The target was a bacterial DUF7831 domain-containing protein. Its binding site consisted mostly of loops, with charged side chains lying beside hydrophobic patches.

Target sequence: MALDTSRVPLRVRRQTWITRDDLKANRDVIYVYGDNVKREGRRGLAREMRGERNAHAISVSWGPFDPFLLETLEEAKQEIDRDLAALAARDAPFVIWPMAGIVPEFLTMPDELYRHLTLRARALLNVKDPV

The binder was an antibody Fv, numbered sequentially along its heavy chain (HC) and light chain (LC). Residues without either prefix belong to the target.

Starting Fv: VH: EVKLEESGGGLVQPGGSMKLSCAASGFEIHKIPVDWVRQSPEKGLEWVAEIENVDGRIAIHYAESVKGRFTVSRDDSKSSVYLQMNSLRAEDTGIYYCSGLAGEYWGQGTLVTVSA VL: QVVLTQSPGIMSASPGEKVTITCSASSSIDDVYWFQQKPGTSPKLWIYSTSSLFSGVPARFRGSGSGTSYSLTISRMEAEDAATYYCQQDDKYPYTFGGGTKLEIK

The two are predicted to dock like this:
Amino acid sequence: MALDTSRVPLRVRRQTWITRDDLKANRDVIYVYGDNVKREGRRGLAREMRGERNAHAISVSWGPFDPFLLETLEEAKQEIDRDLAALAARDAPFVIWPMAGIVPEFLTMPDELYRHLTLRARALLNVKDPV
Amino acid sequence: EVKLEESGGGLVQPGGSMKLSCAASGFEIHKIPVDWVRQSPEKGLEWVAEIENVDGRIAIHYAESVKGRFTVSRDDSKSSVYLQMNSLRAEDTGIYYCSGLAGEYWGQGTLVTVSA
Amino acid sequence: QVVLTQSPGIMSASPGEKVTITCSASSSIDDVYWFQQKPGTSPKLWIYSTSSLFSGVPARFRGSGSGTSYSLTISRMEAEDAATYYCQQDDKYPYTFGGGTKLEIK
């Protein structure tokens, strides 16, 4: 995939303790969080963020009880890439990235996906330590 | 194998205090949301409290009926969550469960009886 | 707080009968969980996100609904399905459960 370097990457800022009120108060910026492909369940930052128009999910599992696994590694990479590319294409002065990263502590991915997400988030958005 | 096990229940007088424990084995307790849920014949299942790490910080919520009387805490080195119950009332009687990961895991329950 | 009202409170069904249990919410919610509990044991997650069967749940179970009206259906009752079923919401704090439906085998 050829990278379009003519665009200025979105500026990334970090925040702890993100709340729904924060999203409502700051509609001009985009808040990023990890979510499942089904967009279901209410654990982690998804409780505070899902449904708000300035929230942007990056897929980190298939469902609330269905982690990404080695058996579907390539499909999972495609979901991650799709979500990151969509974020990089959005128009905002900056994005807010959770201080602790976008993979919730209750969730584990194969090491290959942690590496993939880290490399792709760096390449597309210049995000350090995205997970 | 992932397991949760409650302990610390028993008989206590109204106004008394009791501390329940929820011990995890097979995983690190701080990584999952843990809910305390109690059960009685009168009220059935009733959510009591939740502790969860969210974005590197600890979020704790309580049911209104226990707020100010019950306190959740966690000791990561012992892989345990605790429920300190103060100012106990008869209506607090029931089986107390710890539940992990939105109900994927449940302990066996520990009975709390609050009676004069 | 969102009150979940289950109906019926108790019912019996013969093997092979279709069973439907309902859960009504006092205000609109996005989805419900269903738990199965047998005497002397802890609840078990049965259905999540309204209609998704948890791992190991037999395919004869079905969940459906939206808004304020939800149901659990067993297409063909089996003896092992005799249990108490609870719906639960975690859309809003405090989380709330329905009062339960005790399902007995005839």

All structures and binding effects were computed, not measured. Each variant was compared with its parent, the best design up to that point.

For the variant combining HC E52Y and LC D90S, we expected much weaker binding than the parent's. In CDR-H2, HC E52 had hydrogen-bonded to the G44 backbone, while LC D90 in CDR-L3 had formed a salt bridge with R43. Removing two acids from this arginine-rich region was plausibly costly, but the variant could not be placed reliably, so its contacts remained unknown.

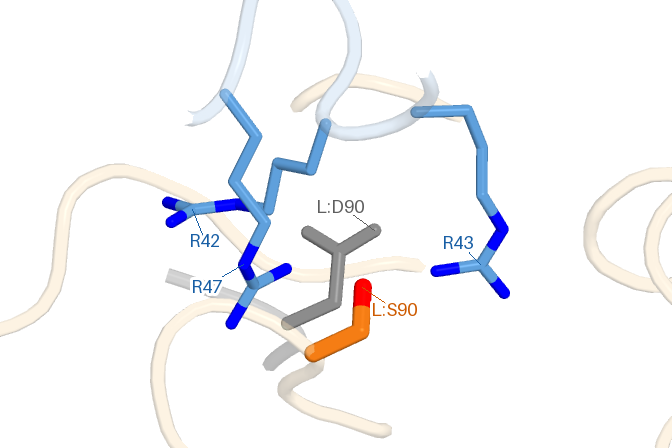
LC D90S near R42, R43 and R47, with the old side chain gray, the new one orange and target residues blue. Here and below, any dashes link polar atoms that lie close in one sampled model; the description keeps to bonds found in a majority of the models.

HC N53D with HC A102P was computed to weaken binding. HC N53 had hydrogen-bonded to E105, whereas aspartate set a negative charge beside that glutamate. In CDR-H3, proline only grazed R43 where alanine had packed against R43 and F65, and LC D90 lost its salt bridge. Either substitution could have been responsible.

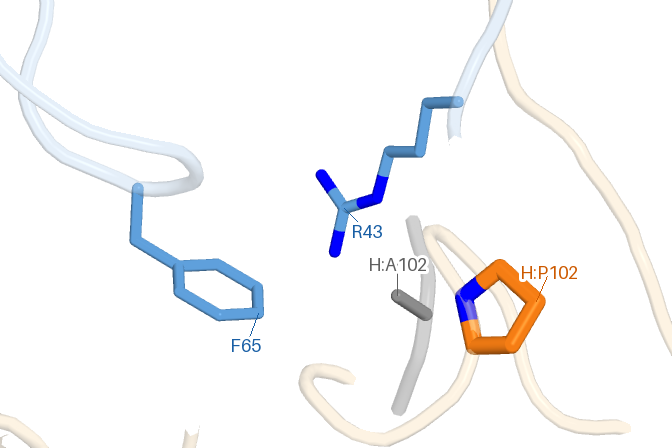
HC A102P with R43 and F65.

The HC V54I, HC L101N variant showed better predicted binding and became the parent. Isoleucine packed against G44 and L45, as valine had. Asparagine gave up leucine's contact with F106 but packed and hydrogen-bonded against R43, although HC E50 lost its salt bridge to that arginine. The new polar contact may have helped, but neither substitution was tested alone.

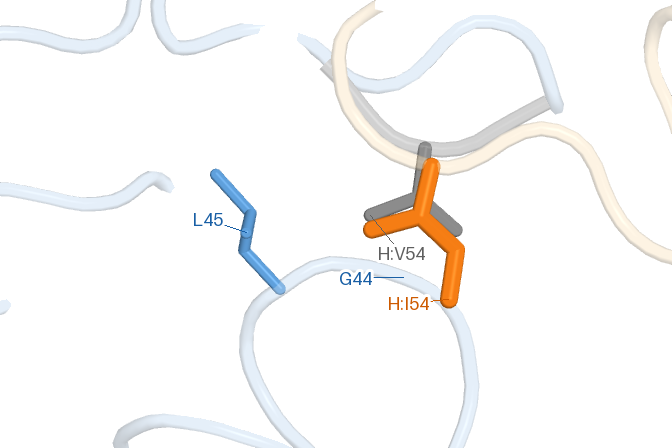
HC V54I with G44 and L45.

Pairing LC D30T with LC S52L greatly weakened predicted binding. LC D30, in CDR-L1, had formed a salt bridge with R42, while threonine found no lasting partner. Leucine in CDR-L2 packed against K38, which serine had only brushed. That packing apparently could not make up for the missing charge pair.

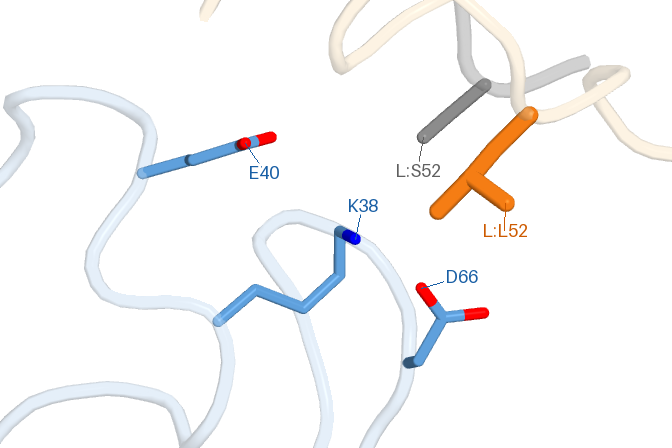
LC S52L with K38, E40 and D66.

There was reason to expect weaker binding from HC E52R. Arginine exchanged the hydrogen bond to the G44 backbone for one to the R42 backbone and brought a positive charge close to R47. Although LC D31 and LC D90 gained salt bridges to R42, LC Y95 lost its hydrogen bond to R47. An acid seemed better suited to these basic surroundings.

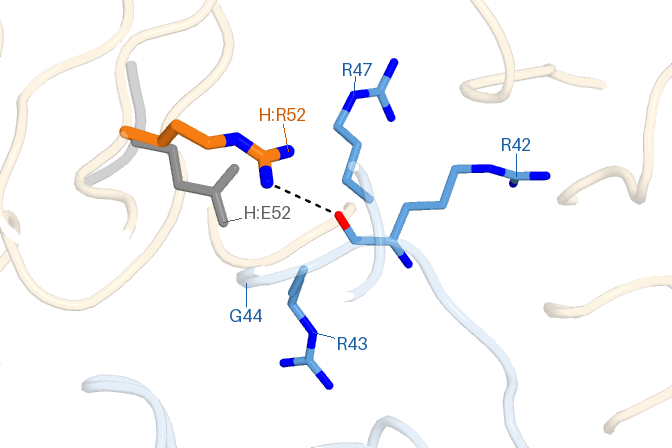
HC E52R with R42, R43, G44 and R47.

The prediction for HC D55W was a large loss of binding. Tryptophan still packed against L45 and P98 but lacked aspartate's hydrogen bond to the A100 backbone. Neighboring HC I54 also lost its contacts with G44 and L45, suggesting that the bulky ring displaced this part of CDR-H2.

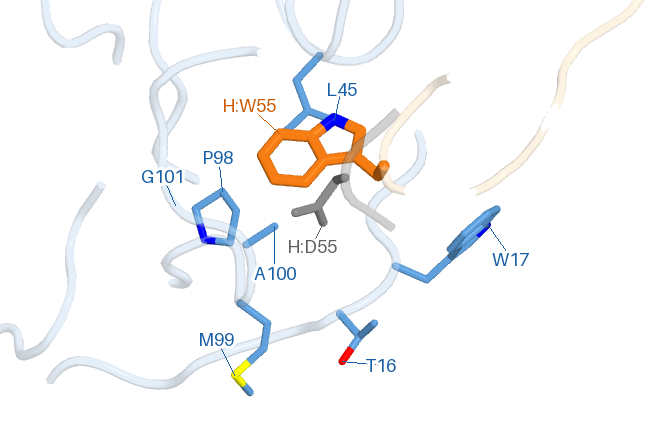
HC D55W with W17, L45, P98 and A100.

With HC D55G and HC N101G, we expected binding far below the parent's. Glycine at HC 55 only skimmed T16, giving up the packing on L45 and P98 and the bond to A100. Glycine at HC 101 lost the hydrogen bond to R43. Both losses, and perhaps greater loop flexibility, could have contributed.

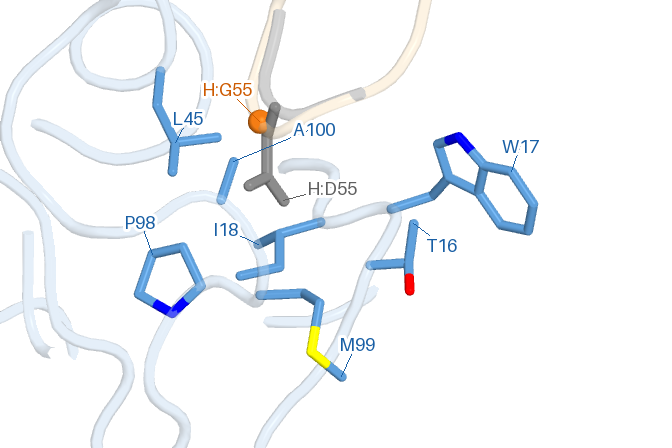
HC D55G with T16, L45, P98 and A100.

HC A102S was computed to tighten binding and was carried forward. Alanine had packed against R43, whereas serine made only glancing contact with R43 and F65. Elsewhere, HC D55 regained a hydrogen bond to the W17 backbone. The local contacts did not readily explain the gain.

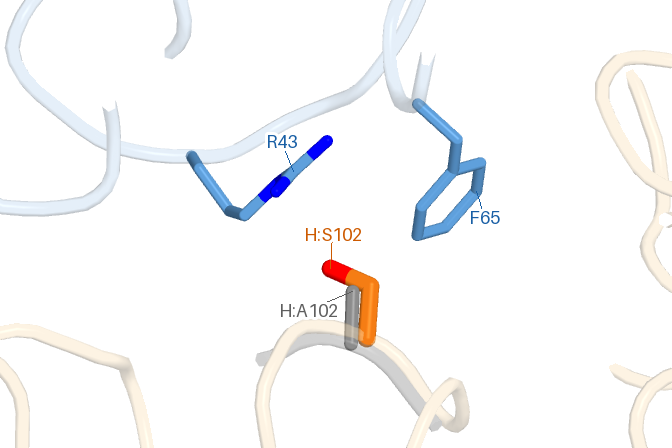
HC A102S with R43 and F65.

The HC N101E, LC D91W variant showed much poorer predicted binding. Despite its charge, glutamate did not take over asparagine's hydrogen bond to R43 and merely brushed F65 and F106. Tryptophan packed against R42 and bonded to R47 through its backbone, but could not keep aspartate's salt bridge to R42. Losing polar contacts to two arginines probably outweighed the added packing.

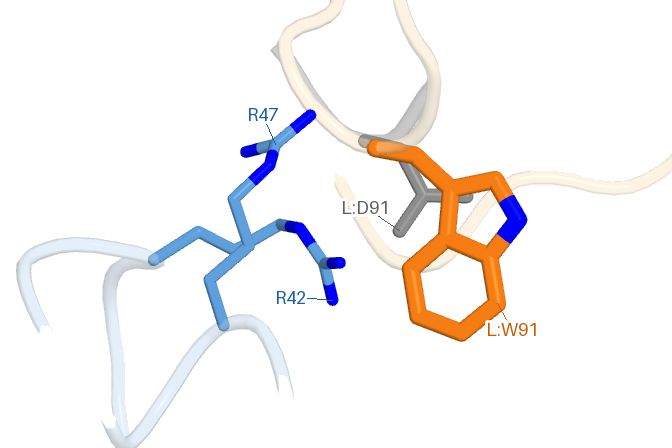
LC D91W with R42 and R47.

HC R57V left predicted binding about the same, and the parent was kept. Valine packed against W17 as arginine had, while HC D55 shifted a hydrogen bond from the W17 backbone to that of M99. This CDR-H2 position seemed to supply packing that did not require a positive charge.

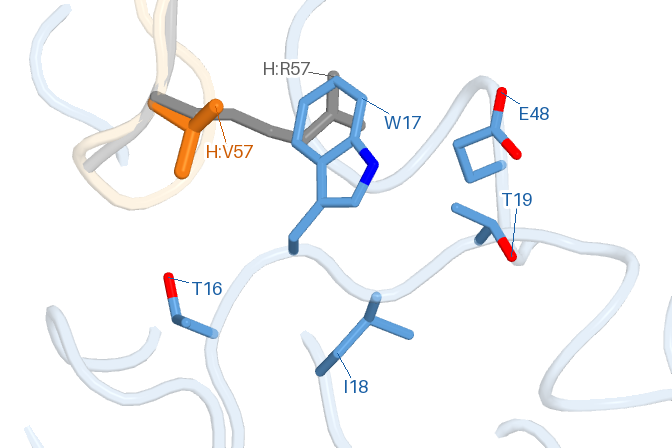
HC R57V with T16 and W17.

There was reason to expect stronger binding from HC D55N with HC G56L, and this variant became the parent. Aspartate had hydrogen-bonded to the backbone of W17 and A100. Asparagine bonded to that of Q15, T16, M99 and A100, and added packing on T16, perhaps because its amide can both donate and accept hydrogen bonds. Leucine packed against M99 and A100, where glycine had scarcely reached A100. Their separate contributions were not resolved.

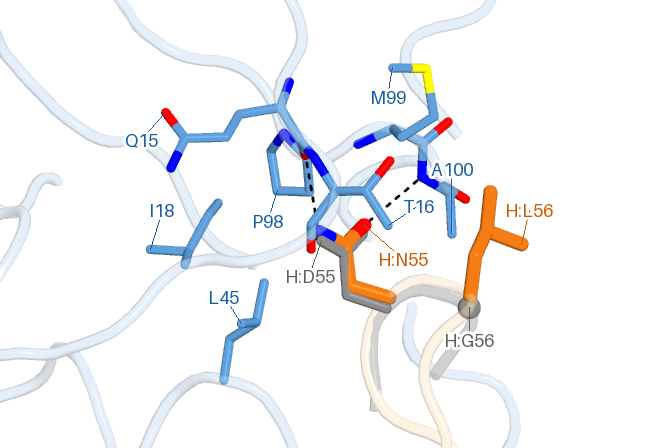
HC D55N and HC G56L with Q15, T16, L45, P98, M99 and A100.

The prediction for HC L56R with LC D91E was essentially no change, so neither was adopted. Arginine packed against M99 and A100 like leucine, presumably using its aliphatic stem. Glutamate kept the salt bridge to R42 and the backbone bond to R47. Preserving the main contacts may explain why the pair was tolerated.

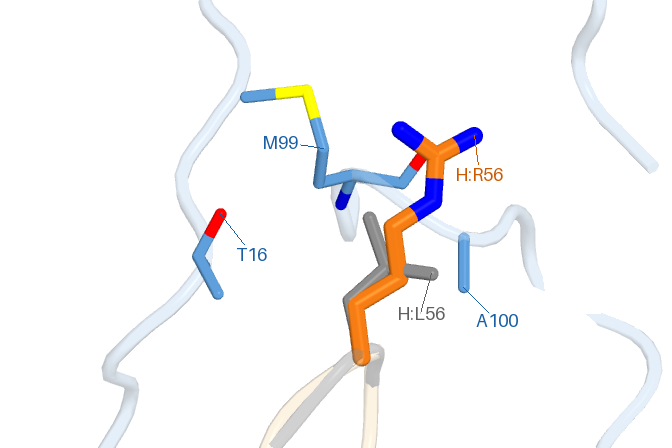
HC L56R with T16, M99 and A100.

For the LC D91Q, LC Y93S variant, we expected weaker binding than the parent's. LC D91 had engaged R42 and R47, and LC Y93 had packed against R47, but neither replacement held a stable contact. LC D30 also lost its salt bridge. New salt bridges from HC D35 and HC E50 apparently did not compensate for the loosened CDR-L3.

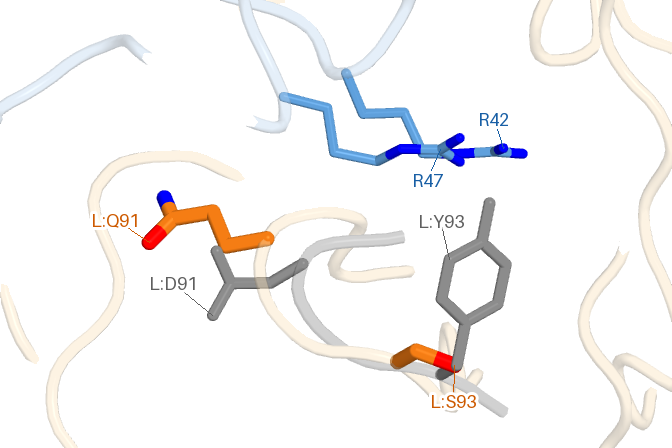
LC D91Q and LC Y93S with R42 and R47.

HC L56F with HC S102A was computed to weaken binding sharply. Phenylalanine kept leucine's packing on M99 and A100. Serine, which in this parent hydrogen-bonded to R43, gave way to an alanine that only packed against it. Bonds from HC N53 to E105 and from LC D91 to R47 also disappeared. The loss agreed with the earlier preference for serine, though the aromatic ring may have contributed.

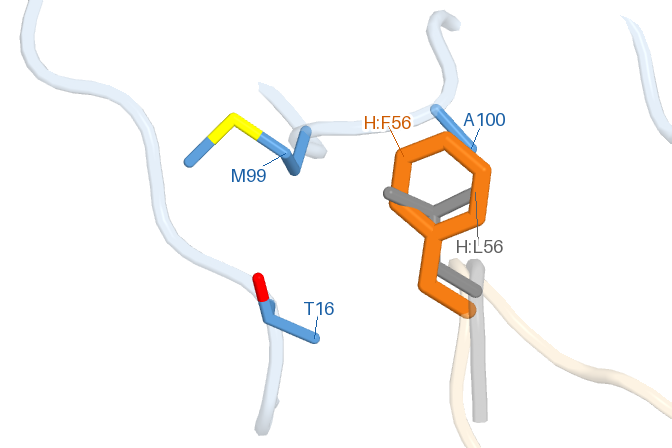
HC L56F with T16, M99 and A100.

The best design overall carried HC V54I, D55N, G56L, L101N and A102S, with the LC unchanged. Its interface was modelled with confidence, and its predicted binding was far better than that of the starting Fv.

Final Fv: VH: EVKLEESGGGLVQPGGSMKLSCAASGFEIHKIPVDWVRQSPEKGLEWVAEIENINLRIAIHYAESVKGRFTVSRDDSKSSVYLQMNSLRAEDTGIYYCSGNSGEYWGQGTLVTVSA VL: QVVLTQSPGIMSASPGEKVTITCSASSSIDDVYWFQQKPGTSPKLWIYSTSSLFSGVPARFRGSGSGTSYSLTISRMEAEDAATYYCQQDDKYPYTFGGGTKLEIK

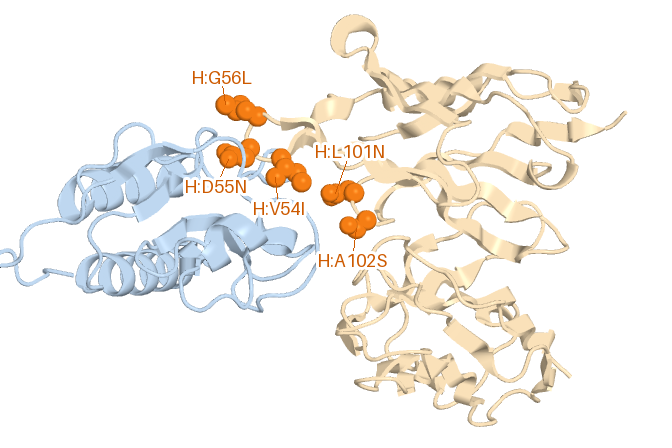
The final complex, with the target pale blue, the binder pale orange and side chains that differ from the start as orange spheres.

For this target, the predictions favored polar partners for R42, R43 and R47: acids at LC 30 and LC 91 for R42, asparagine at HC 101 and serine at HC 102 for R43, and tyrosines at LC 93 and LC 95 against R47. They also favored keeping HC E52 and LC D90 nearby, and neutral HC N53 opposite E105. In CDR-H2, the preferred arrangement was a compact hydrogen-bonding residue at HC 55, reaching the backbone around T16 and A100, between aliphatic side chains at HC 54 and HC 56. HC 57 tolerated either arginine or valine against W17. LC L45, LC Y48 and LC F54 covered F65 but were never varied.

The predictions argued against a positive charge at HC 52 and a bulky ring at HC 55. With less certainty, because these substitutions came in pairs, they also discouraged an acid facing E105, glycine at HC 55 or HC 101, and removal of the LC acids around R42.